Recognition of the YjdM C-Terminal Domain-Containing Protein by an Antibody Fv

The target is a bacterial protein annotated as YjdM C-terminal domain-containing. The binder is an antibody Fv, with a heavy chain variable domain (HC) and a light chain variable domain (LC).

Target sequence: MSKKKNFDEEDESKFAVYDSNGTLLAEGDTVLIIKDLKVKGGGTLKRGTKIKGIRLSDGAEGVLGNADGMKGLSIRAEYVKKA

Starting binder, HC then LC: VH: QVQLQQSGDDLVKPGASVKLSCKASGYDFIFYTIDWIKQRPGQGLEWIGRILPNIGLTYYNEIFKGKATLTVDISSSTAYIQLSSLSSEDSAVYFCARDRVGSYALAYWGQGTSVTVSS VL: DIQMTQSPASLSASVGETVTITCRTSGDVYRALAWYQQKQGKSPQLLVYNAKKLADGVPSRFSGSGSVTQYTLKISSLQPEDFGNYYCQHYTIQLSTFGGGTKVEIK

Folding the sequences together gives this model.
Amino acid sequence: MSKKKNFDEEDESKFAVYDSNGTLLAEGDTVLIIKDLKVKGGGTLKRGTKIKGIRLSDGAEGVLGNADGMKGLSIRAEYVKKA
Amino acid sequence: QVQLQQSGDDLVKPGASVKLSCKASGYDFIFYTIDWIKQRPGQGLEWIGRILPNIGLTYYNEIFKGKATLTVDISSSTAYIQLSSLSSEDSAVYFCARDRVGSYALAYWGQGTSVTVSS
Amino acid sequence: DIQMTQSPASLSASVGETVTITCRTSGDVYRALAWYQQKQGKSPQLLVYNAKKLADGVPSRFSGSGSVTQYTLKISSLQPEDFGNYYCQHYTIQLSTFGGGTKVEIK
Repeated sequence: MSKKKNFDEEDESKFAVYDSNGTLLAEGDTVLIIKDLKVKGGGTLKRGTKIKGIRLSDGAEGVLGNADGMKGLSIRAEYVKKA
Repeated sequence: QVQLQQSGDDLVKPGASVKLSCKASGYDFIFYTIDWIKQRPGQGLEWIGRILPNIGLTYYNEIFKGKATLTVDISSSTAYIQLSSLSSEDSAVYFCARDRVGSYALAYWGQGTSVTVSS
Repeated sequence: DIQMTQSPASLSASVGETVTITCRTSGDVYRALAWYQQKQGKSPQLLVYNAKKLADGVPSRFSGSGSVTQYTLKISSLQPEDFGNYYCQHYTIQLSTFGGGTKVEIK
């Protein structure tokens, strides 16, 4: 089944995201920002900020969620640790 | 346009240290990695390490711990590698490279800096 | 740590042929694998990332495939400019590892 963009959907379901400590992350986990971090759009996430109920995507900025009133965050996994 | 401009080639004596630079332009420096790669003459690619400028986080290939030190100067958008206690095994071309959007794959490479260690 | 075995170490082929280069890993790398081309005296260039995604500006005659522990770079209709060295790379947050390389020579 071909479709959208030049992206092949087959075999896209398997990937792993590891936090800054090498701990495997799962959908729905809570993570903590490990150090004050600038985000795209100019905001800053403070060390210790929680991102609850994360979603994961295949890529360098693969930790998805909301925190500190910011929505739609996409964060590199090396900037977080599992709570 | 993304560019990584590396410092000029060096001829150095055994036992010395050298610091190589990689000046980035054409993108927002803090949101991408800078990786360093060694290639000895006629040999393959060897990953040295990675620095994430946003928070200064570094990762090293175990065999380069104690040999290589990665740093950045955010104000000048420049990454550095310092190589210590140089020996003939350190004679190589050293590349810096930036990851691509959405992956740790290395989409942009500097031109390389040749380091020659000779008596 | 993941061990990478790239094969063949070298190959010779004529213009117009299809060639295949393989990268085998000691454990599941979850398609976190890239392919690079390096021509003599030049910097490497990214061809494929995340196992099968073609990098910008790379001709469609290059394709990547594979999963788990076996990954393949295919060059269809080999051109004179395709000779050089090819490297696979596995990457994680903390580490990257290159394969040993494949030299492609044009007959």

Residues are numbered sequentially along each chain as shown, not by an antibody numbering scheme. Structures and binding outcomes alike are computed here; none has been measured in a laboratory.

The modelled site on the target is a mixed surface. Strand residues Leu37, Lys38 and Val39 run through it, with Ile34, Lys35 and Lys40 in the adjoining loops. Nearby lie helix residues Glu78 and Tyr79 and the loop residue Arg76. Gly59, Ala60 and Glu61 form one further loop, and the stretch from Asp11 to Asp19 forms another. The site therefore offers greasy patches, charges of both signs and exposed backbone.

In the starting model, HC covers the strand and helix. Ile30 and Phe31 of CDR-H1 lie on the strand, as do Asn54 and Ile55 of CDR-H2, while Leu52, Leu57 and Tyr59 reach the helix. In CDR-H3, Asp99 pairs with target Arg76, and Gly102 and Tyr104 meet the 59–61 loop. LC approaches the Asp11–Asp19 stretch through Tyr30 and Arg31, and Ile93 sits near Tyr18 and Glu78.

Each candidate below carries one change and is compared with the parent, the best design so far. The parent is replaced only when a candidate is ranked above it.

1. HC Asn54→Tyr, in CDR-H2. If this change is made, binding to the target is likely to be much poorer, and the parent stays. In the parent, Asn54 rests against target Leu37, and its side chain hydrogen-bonds to the backbone of Lys38. With Tyr54 the model no longer places the residue with confidence, so no replacement contacts can be read. A plausible reason is size: the bulky ring may not fit where the compact amide does.

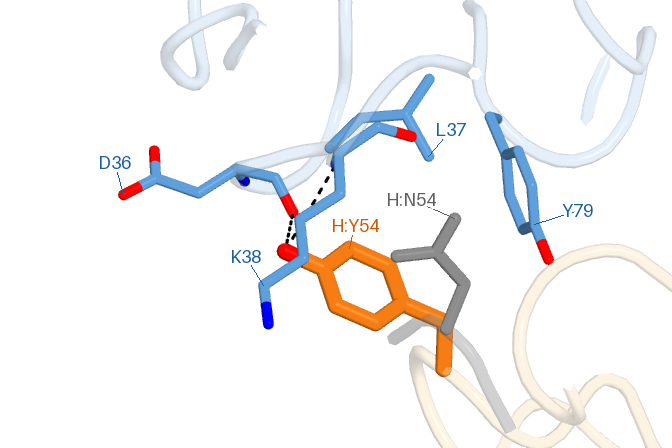
HC Asn54→Tyr near target Asp36, Leu37, Lys38 and Tyr79, with the old side chain in gray, the new one in orange and the target's residues in blue. Throughout, dashed lines are the polar contacts of just the one model drawn; the description keeps to bonds found in a majority of the models.

2. HC Ile55→Glu, also in CDR-H2. The candidate containing this change is predicted to bind the target far more loosely, so the parent is kept. Ile55 lies against Ile34, Lys35 and Tyr79 of the target, a largely greasy setting. Glu55 has no reliable modelled position. The likely problem is putting a negative charge where an oily side chain sat; the nearby positive charge of Lys35 does not appear to compensate.

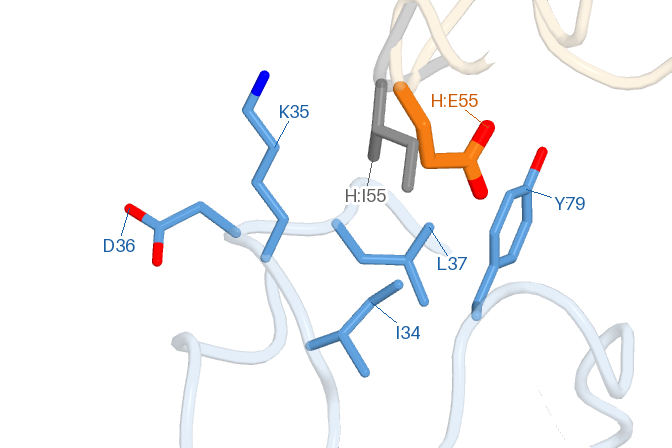
HC Ile55→Glu, with the variant laid onto the earlier design's pose, beside target Ile34, Lys35, Asp36, Leu37 and Tyr79.

3. LC Lys52→Arg, in CDR-L2. This change makes predicted binding no different, and the parent stands. Lys52 has no lasting contact with the target in the model, and neither does Arg52. Both side chains are positively charged, and acidic target residues lie in the neighborhood, but neither engages them steadily. With no contact lost or gained, an even result is unsurprising.

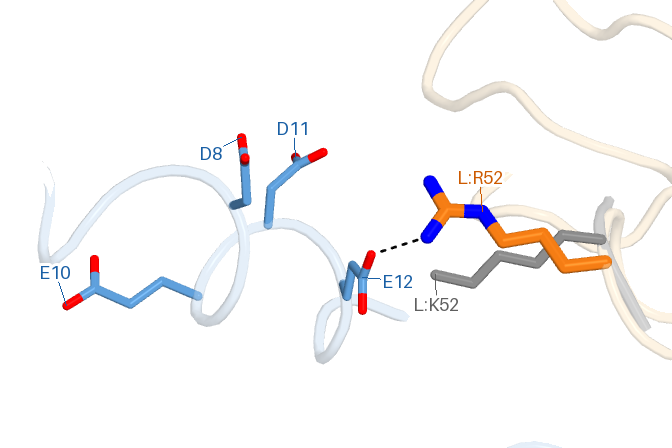
LC Lys52→Arg in the neighborhood of target Asp8, Glu10, Asp11 and Glu12.

4. HC Tyr104→Val, in CDR-H3. The predicted affinity of this variant, set against the parent, comes out about even, and the change is not carried forward. Tyr104 touches target Ala60 and Glu78 and hydrogen-bonds to Glu78, whereas Val104 makes no steady contact. The contacts alone would suggest a loss, and they do not explain why none is predicted. Perhaps this tyrosine contributes less than its modelled contacts imply.

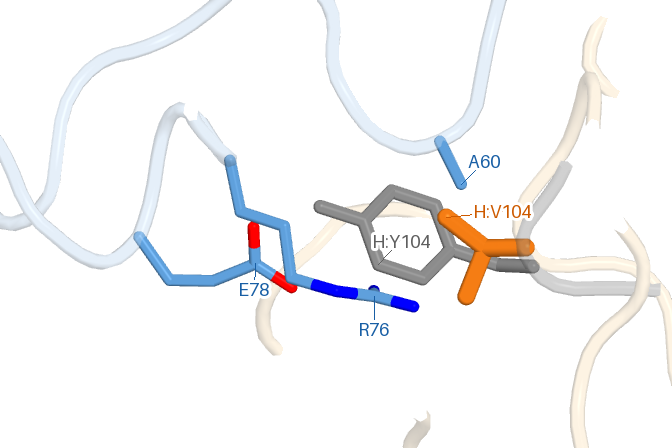
HC Tyr104→Val near target Ala60, Arg76 and Glu78.

5. HC Tyr59→Phe, in CDR-H2. If this change is made, binding to the target is likely to be comparable, so the parent remains. Tyr59 lies against target Glu78, and Phe59 does the same without the hydroxyl group. Elsewhere, LC Arg31 picks up a contact with target Ser13. The hydroxyl makes no modelled hydrogen bond to the target, which probably explains why removing it costs little.

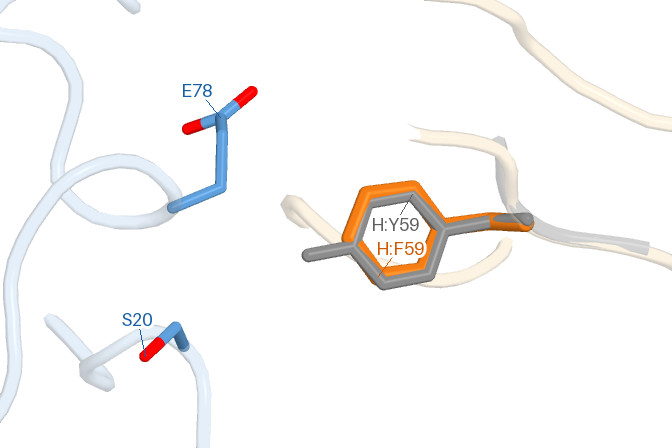
HC Tyr59→Phe beside target Ser20 and Glu78.

6. LC Lys52→Gln, a second change at this CDR-L2 position. The candidate containing it is predicted to bind the target with about the same tightness, and the parent is retained. Gln52, like Lys52, finds no steady partner on the target. This time the positive charge is removed altogether, still with no clear predicted effect. Together with the arginine result, this suggests that the position lies outside the working interface.

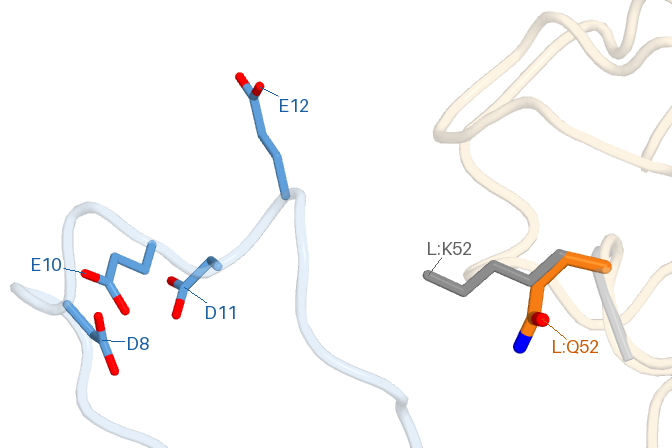
LC Lys52→Gln in the neighborhood of target Asp8, Glu10, Asp11 and Glu12.

7. HC Phe31→Asp, in CDR-H1. This change makes predicted binding much weaker, and the parent stays. Phe31 spreads over target Val39 and Lys40, while its own backbone hydrogen-bonds to Arg76. Asp31 cannot be placed with confidence. The small, charged side chain lacks the greasy surface of phenylalanine, a likely reason for the loss. The positive residues nearby evidently do not rescue it in the prediction.

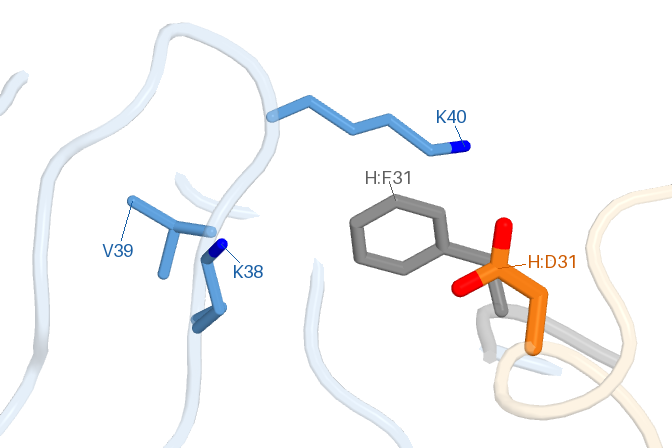
HC Phe31→Asp beside target Lys38, Val39 and Lys40.

8. HC Asp99→Trp, in CDR-H3. The predicted affinity of this variant, set against the parent, comes out behind, so the change is dropped. Asp99 forms a salt bridge with target Arg76. Tryptophan has no negative charge with which to replace that pairing, and the model gives it no confident position. Loss of the charge match is the simplest explanation, though the much larger side chain may also be hard to accommodate.

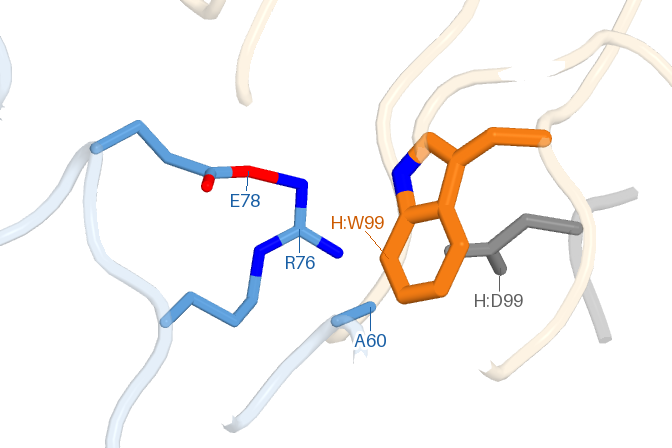
HC Asp99→Trp near target Ala60, Arg76 and Glu78.

9. HC Ile55→Leu, returning to the CDR-H2 position where glutamate was tried. If this change is made, binding to the target is likely to be better, and the candidate becomes the new parent. Leu55 keeps the contacts of Ile55 with target Ile34, Lys35 and Tyr79 and adds one with Leu37. HC Leu57 also gains contact with Tyr79, while HC Tyr104 no longer rests against Glu78. Leucine is as oily as isoleucine but differently branched, which may let it cover this greasy patch more fully.

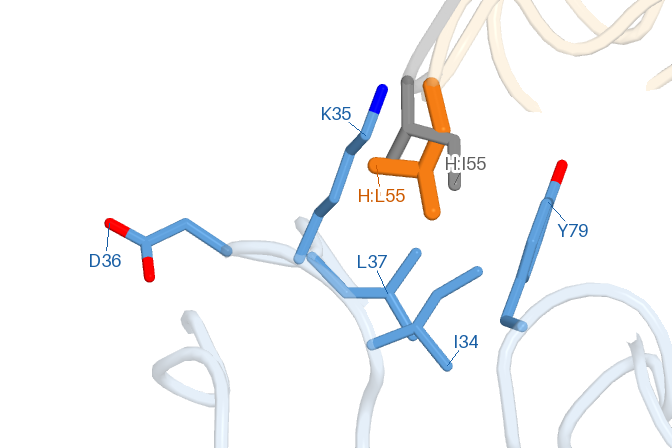
HC Ile55→Leu among target Ile34, Lys35, Asp36, Leu37 and Tyr79.

10. LC Ile93→Asn, in CDR-L3. The candidate containing this change is predicted to bind the target far more tightly, and it becomes the parent, with HC Leu55 retained. In the previous parent, Ile93 touches target Glu78; Asn93 instead lies against Tyr18. The neighboring LC Gln94 gains more: its side chain hydrogen-bonds to the backbone of Tyr18 and Asp19, and it also touches Glu78. A polar residue probably suits this partly polar surface better than isoleucine, with much of the apparent benefit arriving through Gln94.

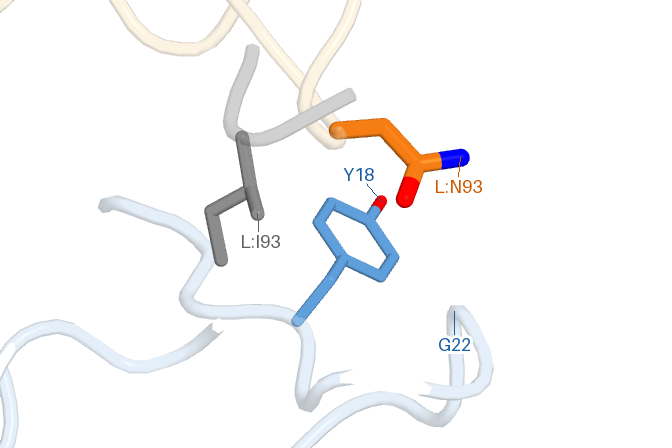
LC Ile93→Asn near target Tyr18 and Gly22, with the old binder laid onto the new pose.

11. HC Tyr59→Asn, in CDR-H2. This change makes predicted binding weaker, and the parent holds its place. Tyr59 lies against target Glu78, but the shorter Asn59 only grazes it. HC Tyr104 regains contact with Glu78, while HC Leu55 loses its contact with Ile34. The reduced reach of asparagine is a reasonable explanation, since the tyrosine contact is largely given up.

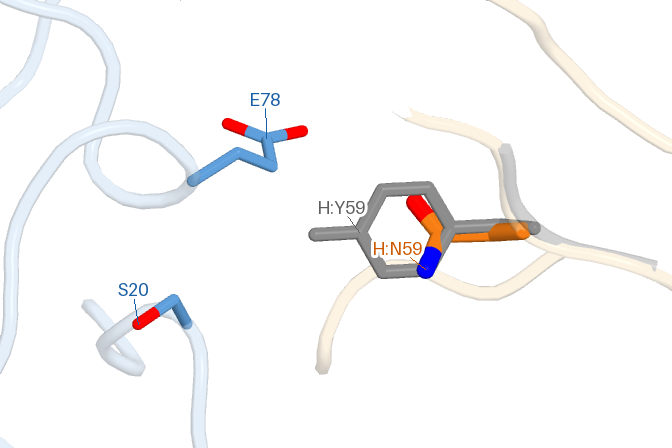
HC Tyr59→Asn beside target Ser20 and Glu78.

12. LC Tyr30→His, in CDR-L1. The predicted affinity of this variant, set against the parent, comes out about even, so the tyrosine stays. Tyr30 rests on target Phe15 and Ala16. His30 keeps both contacts, and its side chain adds hydrogen bonds to the backbone of Lys14 and to Tyr18. The contacts do not show why these additions bring no predicted gain; one possibility is that they merely offset the cost of removing polar groups from water.

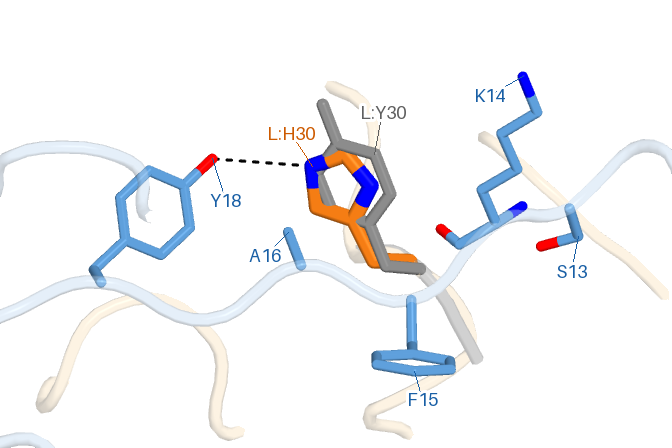
LC Tyr30→His among target Ser13, Lys14, Phe15, Ala16 and Tyr18.

13. HC Gly102→Asn, in CDR-H3. If this change is made, binding to the target is likely to be better, and the candidate becomes the parent, joining HC Leu55 and LC Asn93. Gly102 offers only a backbone-to-backbone hydrogen bond with target Ala60. Asn102 preserves it, while its side chain hydrogen-bonds to the backbone of Ala60 and Glu61 and rests on Gly59. A small polar side chain appears well matched to this exposed backbone.

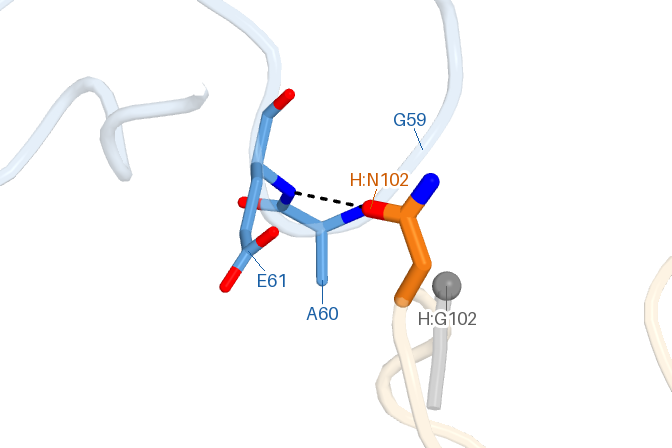
HC Gly102→Asn at the target loop of Gly59, Ala60 and Glu61.

14. HC Asn102→Tyr, at the position just altered. The candidate containing this change is predicted to bind the target much more loosely, and the parent keeps its asparagine. Tyr102 makes only slight contact with Gly59 and Ala60, and the hydrogen bonds of Asn102 disappear. HC Tyr104 gains a hydrogen bond to the backbone of Ala60 and LC Arg31 a contact with Asp11, yet neither restores the prediction. The ring is probably too large to settle against this loop as asparagine does.

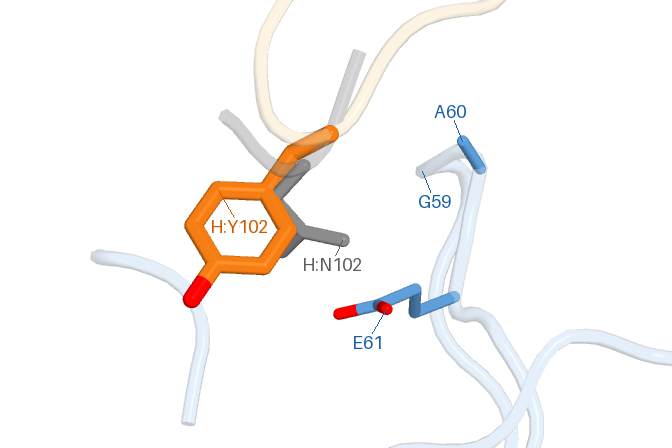
HC Asn102→Tyr at the target loop of Gly59, Ala60 and Glu61.

15. HC Tyr59→Lys, a third change at this CDR-H2 position. It makes predicted binding no different to any clear degree, and the parent stays. Lys59 leaves Glu78 and only skims target Ser20, while HC Leu52 gains contact with Arg76. The lysine's positive charge forms no modelled salt bridge with Glu78. The contacts do not settle why lysine is tolerated here when asparagine is not; the new Leu52 contact may help.

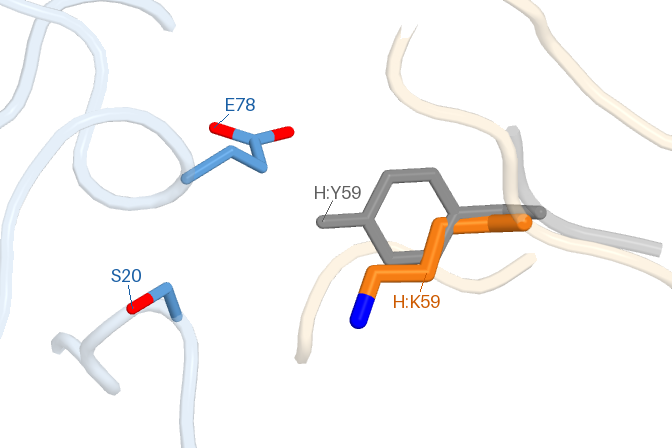
HC Tyr59→Lys beside target Ser20 and Glu78.

The best design therefore combines HC Ile55→Leu, LC Ile93→Asn and HC Gly102→Asn, and it is predicted to bind far better than the starting binder.

Final binder, HC then LC: VH: QVQLQQSGDDLVKPGASVKLSCKASGYDFIFYTIDWIKQRPGQGLEWIGRILPNLGLTYYNEIFKGKATLTVDISSSTAYIQLSSLSSEDSAVYFCARDRVNSYALAYWGQGTSVTVSS VL: DIQMTQSPASLSASVGETVTITCRTSGDVYRALAWYQQKQGKSPQLLVYNAKKLADGVPSRFSGSGSVTQYTLKISSLQPEDFGNYYCQHYTNQLSTFGGGTKVEIK

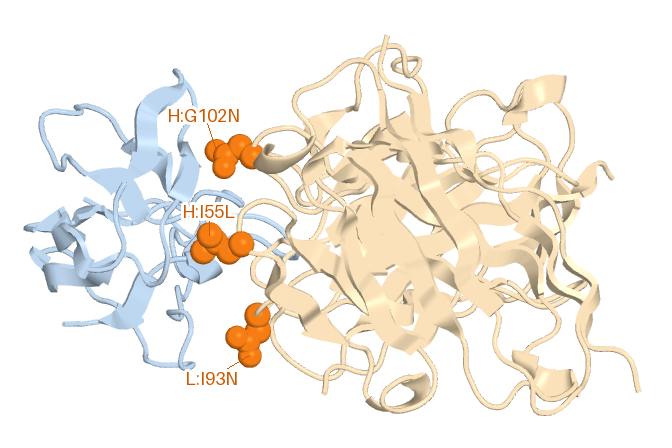
The whole final complex, with the target in pale blue, the binder in pale orange and the side chains that differ from the start shown as orange spheres.

What this target wants, as far as the predictions show, is a greasy core framed by well-placed polar groups. On HC, they favor leucine at 55, over Ile34, Lys35, Leu37 and Tyr79; isoleucine serves less well and glutamate very poorly. At 31 they favor the broad, oily phenylalanine over aspartate. At 54 they favor the compact asparagine, which reaches the backbone of Lys38, over tyrosine.

Around the 59–61 loop, the predictions favor a small polar side chain at HC 102: asparagine outranks both glycine and tyrosine. At HC 99 they favor aspartate, whose negative charge answers Arg76, over tryptophan. On LC, they favor asparagine over isoleucine at 93, alongside Gln94, which binds the backbone of Tyr18.

Other positions are more forgiving. HC 59 accepts tyrosine, phenylalanine or lysine with little predicted difference, but not asparagine. HC Tyr104 and LC Tyr30 each tolerate the one replacement tried, and LC 52 seems to matter little. HC Ile30, Leu52 and Leu57 also line the modelled interface, but they were never varied, so their importance remains untested.

The changes to avoid, on these predictions, are a negative charge on the greasy strand surface, a bulky ring where a compact amide meets exposed backbone, and loss of the acidic partner for Arg76. An added hydrogen bond is not a reliable gain in itself: it accompanies improvement at HC 102 but not at LC 30.